# Substitutions in a minibinder against an Acidisoma DUF1636 protein

The target was a DUF1636 domain-containing protein from Acidisoma.

Target sequence: MANDVTPQTNLHICITCGHPDEPRPGLTLHDLVASLMTEDEPFTLRAVKCLARCGEGCSLAVTAPGKWGYLLSRLTPDLAADILTYARAYAAHETGALLPSRRPESLRHNVVVGRIPAMETAP

Starting binder: GRRLTVTVTITDLDSGESVTDTFTPTLSSGEVEEVMVILFKDKDDKDKAIIKVFDKDGNPYTRTMDLPYDPDNTKVEAKQTYDNQ

In silico complex, binder last:
């Protein structure tokens, strides 16, 4: 149980993304990421049942208080390890706006499909 | 009882003008866990905002707004208010 520091960064993976005639690749991605996580990750993994742009592949969103968040899509379950690497880097980044060179190669181009403005949070 | 209202305000930082959406979300658990506003361009290259209200189980309540401001120059606020009776 957390003492006084719960990770403020959230990695949201849409578990309902997928074609009606295929397995739910979003759930597969979520479960693969969960299986690769250690107990002290700098983020909380959350399953959500819809994000925008689900028709283009698996989707995820990273958010943290005071930072820009990002909606990524066009992803596949085999990117689970790269997504974990990305979430760690996002959590460590001061503003959240990771340059493409600071991301795994698979996540550098054509995957960011939306931005989530920093919202006011309680201190 | 009490009625939950969520208000999302998107403000243009240059002009101070804003657009606001006020609504009562229908959530399976009845409690708001997270409010997320996603700014994106639709297929016609128009700026949009999607409001996602999630409960603890990740069930969403969704609203869409046109976004008439530069996404790079906006402030987003979300408030939860409860009305008696």
């Amino acid at each position: 149980m957390a003492n006084d520091v719960t990770p403020q960064t959230n990695l949201h993976i849409c578990i309902t993304c997928g074609h009606p005639d295929e397995p739910r690749p979003g759930l597969t991605l979520h479960d693969l990421v969960a299986s690769l996580m250690t107990e002290d990750e700098p983020f909380t993994l959350r399953a959500v049942k819809c994000l925008a742009r689900c028709g283009e592949g698996c989707s995820l969103a990273v958010t943290a208080p005071g930072k820009w968040g990002y909606l990524l899509s066009r992803l596949t379950p085999d990117l689970a390890a790269d997504i974990l690497t990305y979430a760690r880097a996002y959590a460590a980044h001061e503003t959240g706006a990771l340059l493409p060179s600071r991301r795994p190669e698979s996540l550098r181009h054509n995957v960011v499909v939306g931005r989530i403005p920093a919202m006011e949070t309680a201190p | 009882g009490r009625r939950l209202t969520v208000t999302v305000t998107i403000t243009d930082l240059d002009s101070g003008e804003s657009v606001t959406d006020t609504f009562t979300p229908t959530l399976s658990s009845g409690e708001v866990e997270e409010v997320m506003v996603i700014l994106f361009k639709d297929k016609d290259d128009k700026d949009k905002a999607i409001i996602k209200v999630f409960d603890k189980d990740g069930n969403p309540y969704t609203r869409t707004m046109d976004l008439p401001y530069d996404p790079d120059n906006t402030k987003v606020e979300a408030k939860q208010t409860y009305d008696n009776q």

All structures and effects on binding described here were computed, not measured.

## Design 1: I10->V, V76->A

Binder V76, in strand 6, lay against target P117 and M119, while I10 made no lasting contact. Relative to the start, the substitutions were predicted to favor complex formation, and this design became the template, the best so far and the basis for further changes.

A76 kept the P117 contact, V10 stayed clear, and binder V35 and A78 now reached target M119. The smaller alanine may have let the strands settle closer.

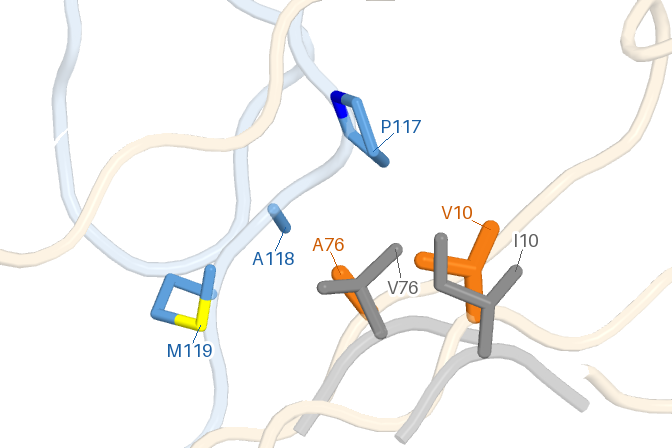
V76->A and I10->V, with target P117, A118 and M119; old side chains are gray, new ones orange and target residues blue. In every panel, a dashed line is a polar contact in that particular model; the text counts only contacts that most of the models share.

## Design 2: I38->V, F40->Y, F54->W, E77->M

Binder I38 rested on target L71 and I116, F40 grazed V113 and G114, F54 covered V48, and E77 had no regular partner. Predicted affinity was essentially retained, and the template stood.

V38 kept both contacts, Y40 remained peripheral and M77 met target E120. W54 added target L51 and a hydrogen bond to the C50 backbone. The hydrophobic contacts survived, which may explain the tolerance.

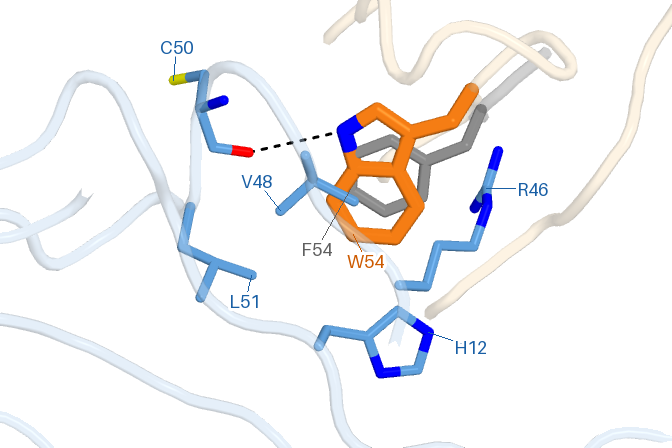
F54->W, with target V48, C50 and L51.

## Design 3: M36->F, D72->E

Binder M36, in strand 3, touched target H12 and I116, and loop residue D72 skimmed R115. Under these substitutions, computed affinity moved downward, and neither was kept.

F36 contacted target H12, L51, A61 and T63 but lost I116, while E72 remained marginal. A rigid ring may fit here less well than flexible methionine.

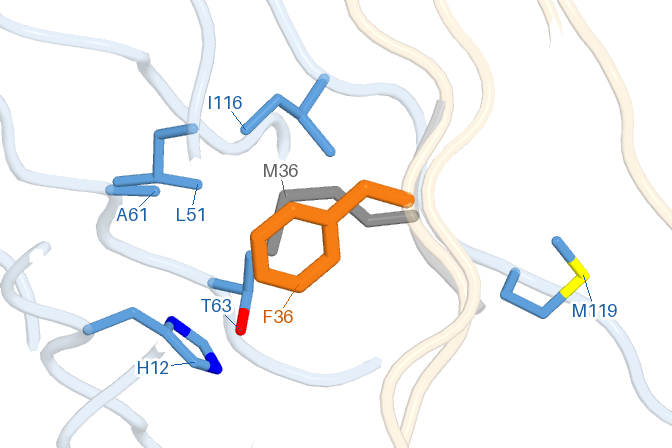
M36->F, with target H12, L51, A61, T63 and I116.

## Design 4: I38->F, A76->G

Binder I38 sat against target L71 and I116, and A76 against P117. The variant was predicted to be a much weaker binder than the template and was discarded.

F38 additionally reached target L51 and A52, but G76 lost P117, and binder V35 and A78 left target M119. Glycine's flexibility may have loosened strand 6, or the ring may have displaced the binder.

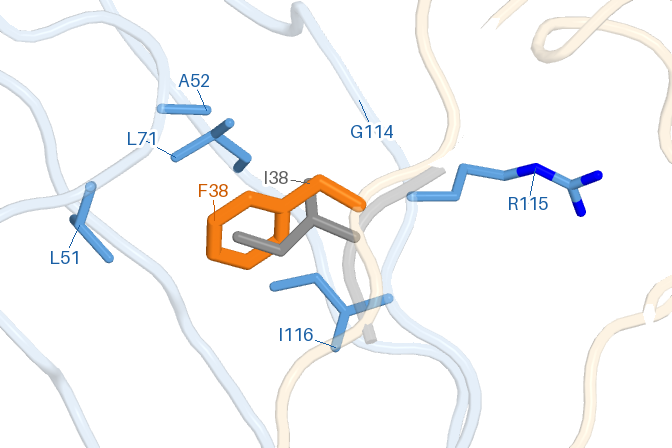
I38->F, with target L51, A52, L71 and I116.

## Design 5: D72->F, T74->V, A76->L, A78->V

Binder D72 brushed target R115, T74 had no steady partner, and A76 touched P117. A78 contacted target M119 and paired with the E120 backbone. The modelled interaction was greatly weakened, so the template remained.

F72 lay on target R115, V74 stayed clear and L76 kept P117. V78 held M119 but lost the backbone bond, suggesting that added bulk disturbed strand pairing.

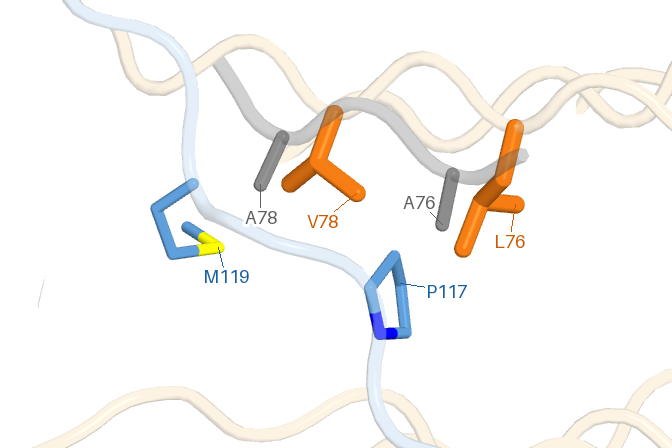
A78->V and A76->L, with target P117 and M119 and the old binder superposed on the new pose.

## Design 6: Y69->K, E77->T

Neither binder Y69, in a loop, nor E77, in strand 6, consistently touched the target. Together the substitutions were predicted to favor association, and this design became the template.

K69 made no steady contact, whereas T77 met target E120. Binder A76 traded its P117 contact for a backbone bond to target A118, although A78 lost its bond to E120. Threonine suits strands and removed a negative charge near E120, either of which could have helped.

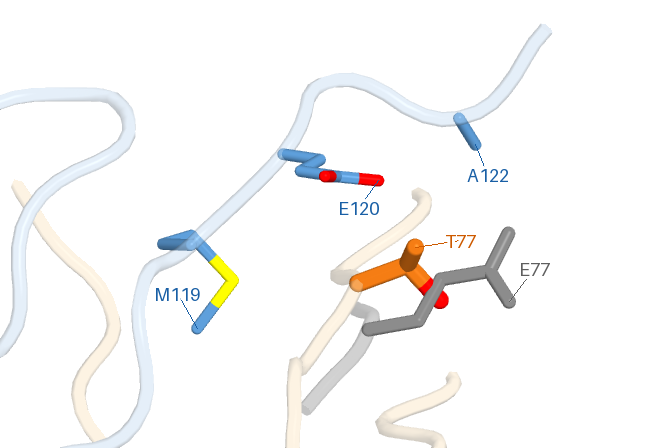
E77->T, with target M119, E120 and A122.

## Design 7: I38->H, L39->Y, K52->L, A76->W

Binder I38 contacted target L71 and I116, and K52 contacted L51. Binder L39 touched P117 and paired with the R115 backbone, while A76 touched M119 and paired with A118 and E120. Computed affinity was sharply diminished, and the set was dropped.

Y39, L52 and W76 preserved those contacts. H38 bonded to the target L51 backbone but lost I116. Polar histidine in a hydrophobic site may have been costly, as may the added aromatic bulk.

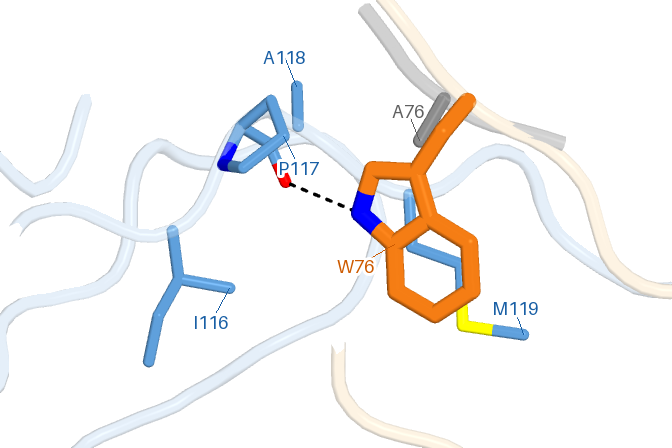
A76->W, with target P117, A118 and M119.

## Design 8: D45->G, K52->I, D72->E, Q80->M

Binder K52, in strand 4, leaned on target L51, and D72 formed a salt bridge with R115. D45 and Q80 had no lasting contacts. Predicted affinity moved upward, and all four substitutions entered the template.

I52 kept target L51, E72 made a backbone hydrogen bond with R115, M80 grazed T121 and G45 stayed clear. Binder E34 gained a salt bridge to target R46. Isoleucine plausibly suited both the strand and its leucine partner, but its contribution was not isolated.

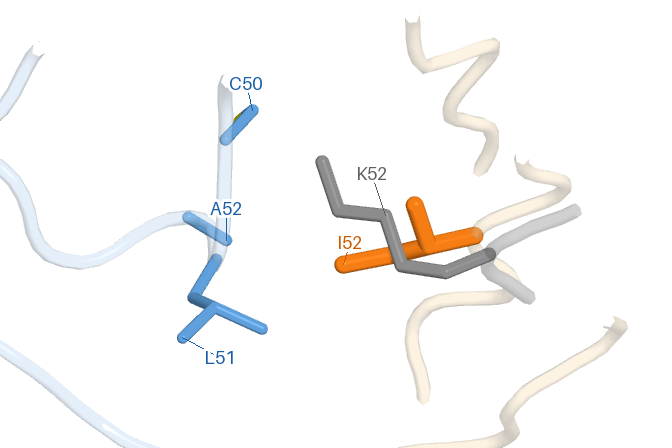
K52->I, with target C50, L51 and A52.

## Design 9: E72->K, A76->V

Binder E72 bonded to target R115, while A76 touched M119 and paired with A118 and E120. The variant was expected to bind far more weakly than the template and was set aside.

K72 only skimmed target W68 and R115. V76 gained P117 but lost the A118 backbone bond. Both a positive charge near arginine and branching at the paired strand were plausible penalties.

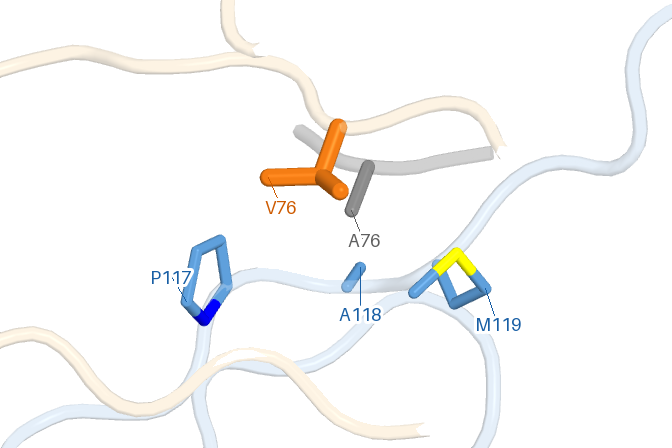
A76->V, with target P117, A118 and M119.

## Design 10: V37->M, F40->Y, F54->M, T74->Y

Binder V37 touched target P117 and F54 touched V48, while F40 and T74 made only glancing contacts. The predicted interaction was much weakened, and the template was unchanged.

M37 and M54 kept the same partners, and both tyrosines stayed marginal. Binder E34, however, lost its packing on target H12 and its R46 salt bridge. Flexible methionines may have supported the interface less firmly.

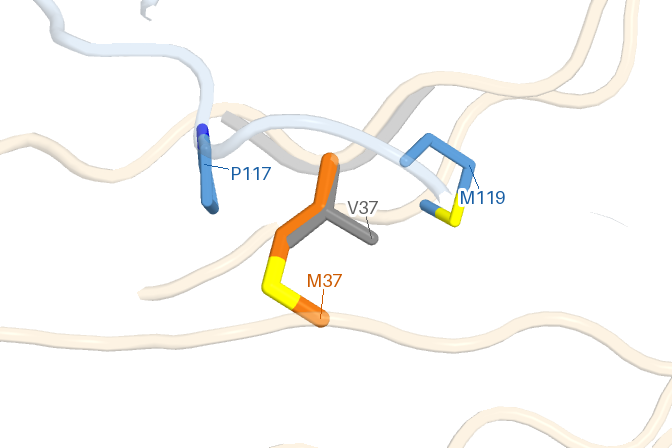
V37->M, with target P117 and M119.

## Design 11: F54->L, A76->M

Binder F54 covered target V48, and A76 lay against M119 in the paired strand. The substitutions were predicted to strongly disfavor complex formation and were not retained.

L54 kept target V48 and M76 added P117, but binder A78 lost its backbone bond to target A122, and E34 its R46 salt bridge. Losing the ring or crowding strand 6 may have shifted the binder.

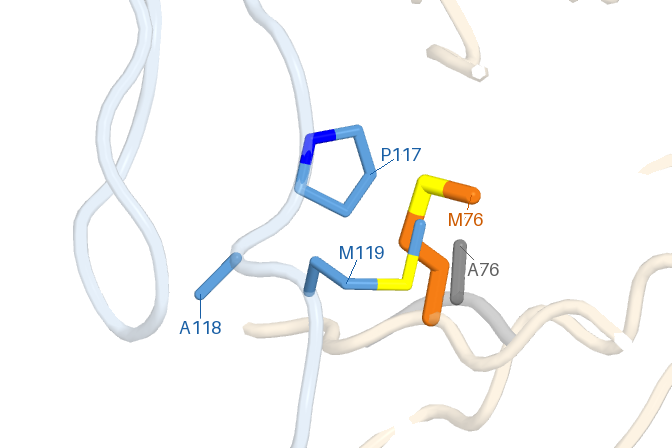
A76->M, with target P117, A118 and M119.

## Design 12: L39->Y, A76->K

Binder L39 rested on target W68 and P117 and paired with R115, while A76 paired with A118 and E120. Modelled affinity fell far below that of the template, which was kept.

Y39 preserved the leucine's contacts, but K76 lost both backbone bonds and the M119 contact. The long, charged side chain probably disrupted the pairing.

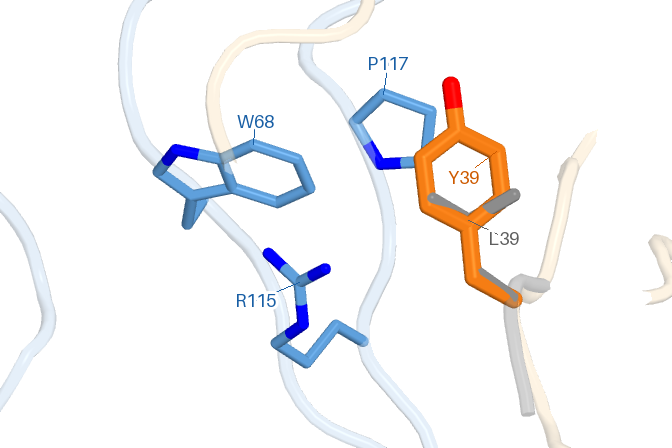
L39->Y, with target W68, R115 and P117.

## Design 13: I38->F, L39->R

In strand 3, binder I38 contacted target L71 and I116, and L39 contacted W68 and P117. Under these substitutions, predicted affinity dropped steeply, and both were rejected.

F38 held only target L71, and R39 only the R115 backbone bond. Neither a broad ring nor a charged chain appeared to replace the compact aliphatic groups.

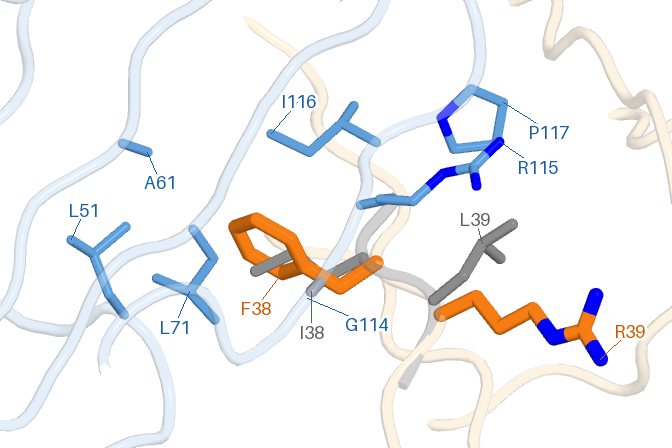
I38->F and L39->R, with target L71, R115, I116 and P117.

## Design 14: E33->R, L39->I, G58->S, T62->R

Binder E33 grazed target R46, L39 touched W68 and P117, G58 paired with the K49 backbone, and T62 skimmed C50. Predicted binding was about the same as for the template, which stayed in place.

R33 brought like charge near target R46, and I39 kept P117 but lost W68. S58 added contacts with target A47 and V48, and R62 lay on C50. Gains and losses may have cancelled.

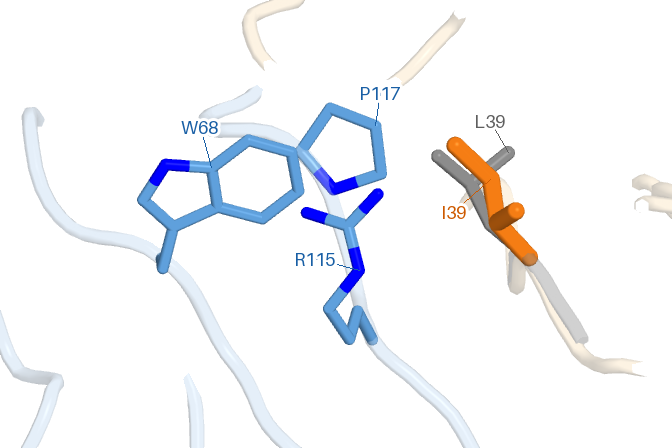
L39->I, with target W68, R115 and P117.

## Design 15: T74->E, A76->R, A78->F, K79->A

Binder T74 brushed target W68 and P117, A76 and A78 paired with the backbone between A118 and A122, and K79 touched A122. The computed interaction was severely weakened, and nothing was carried forward.

E74 made no steady contact, R76 bonded to target R115, F78 moved to W68 and P117, and A79 met E120. Strand 6 had apparently slipped, perhaps because large side chains could not occupy the alanine sites.

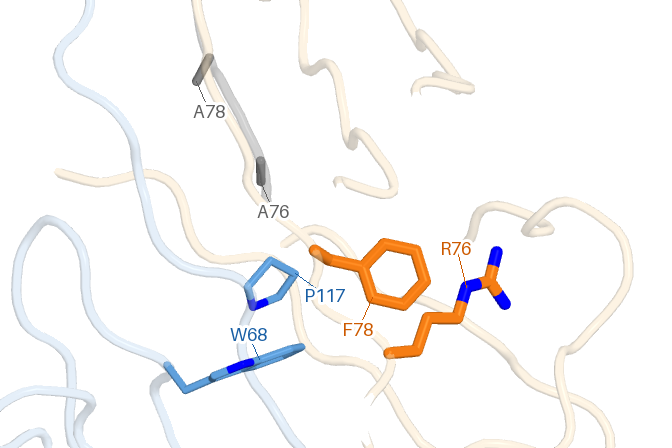
A78->F and A76->R, with target W68 and P117 and the old binder superposed on the new pose.

## Design 16: E33->Y, F40->L, I50->V, I52->E

Binder I52 contacted target L51, whereas E33, F40 and I50 only grazed the target. The substitutions were predicted to leave complex formation largely unaffected, so the template stood.

Y33 lay on target R46, L40 remained peripheral and V50 met A52. E52 exchanged L51 packing for a hydrogen bond to the target A52 backbone, suggesting that this position could accept polar chemistry.

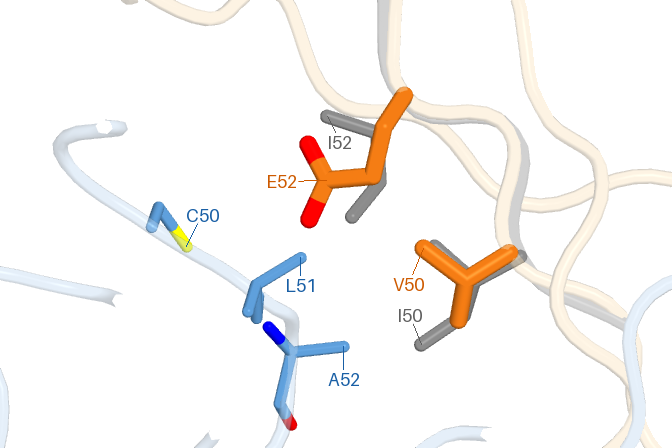
I52->E and I50->V, with target C50, L51 and A52.

## Design 17: F54->Y, D57->N

Binder F54 covered target V48, and loop residue D57 skimmed A47 and K49. Expected affinity was roughly retained, and the template was not replaced.

Y54 kept target V48 and bonded to the C50 backbone, while N57 stayed marginal. As with tryptophan in design 2, an aromatic ring seemed sufficient, and the extra bond brought no evident benefit.

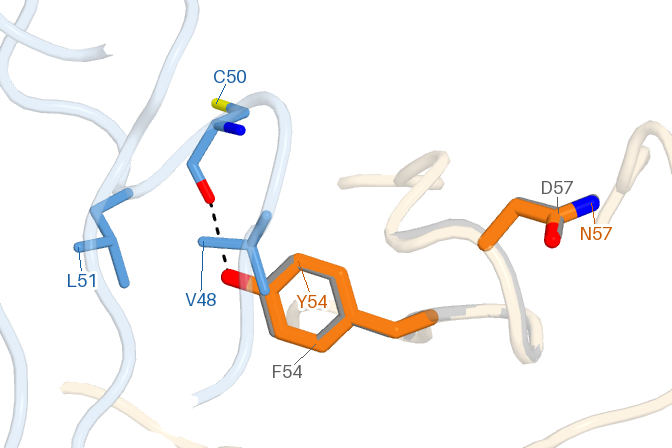
F54->Y and D57->N, with target V48, C50 and L51.

## Design 18: V35->M, P60->V

Binder V35 touched target M119, and P60, in strand 5, lay against K49 and C50. Under these substitutions, modelled affinity moved sharply downward, and neither was adopted.

M35 scarcely reached target M119, and V60 kept only C50. Valine's compact shape and proline's rigid ring may each have helped seat the binder.

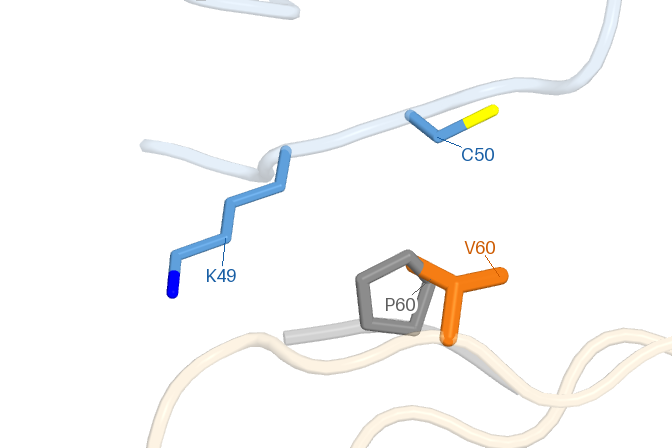
P60->V, with target K49 and C50.

## The final binder

Design 8 was the best overall, with a confidently modelled interface and far better predicted binding than the start. It carried I10->V, D45->G, K52->I, Y69->K, D72->E, V76->A, E77->T and Q80->M.

Final sequence: GRRLTVTVTVTDLDSGESVTDTFTPTLSSGEVEEVMVILFKDKDGKDKAIIIVFDKDGNPYTRTMDLPKDPENTKATAKMTYDNQ

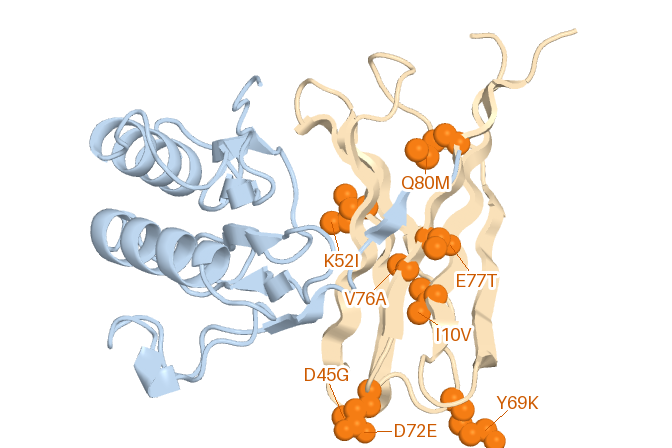
The final complex, with the target pale blue, the binder pale orange and side chains that differ from the start as orange spheres.

## What the target wants from a binder

The predictions favored backbone pairing of binder L39 with target R115, G58 with K49, and A76 and A78 with the stretch from A118 to A122. Alanine was preferred at binder positions 76 and 78: every design replacing either fared much worse, although always alongside other substitutions.

Hydrophobic packing favored methionine at binder position 36, compact aliphatic residues at 35 and 37 to 39, an aromatic ring at 54 over target V48, and proline at 60. Binder E34 supplied polar contacts to target H12 and R46, while positions 33, 40 and 52 tolerated varied side chains.

The predictions argued against rings at binder positions 36 and 38, aromatic or charged residues at 39, lysine at 72, and bulk that disturbed the pairing of strand 6.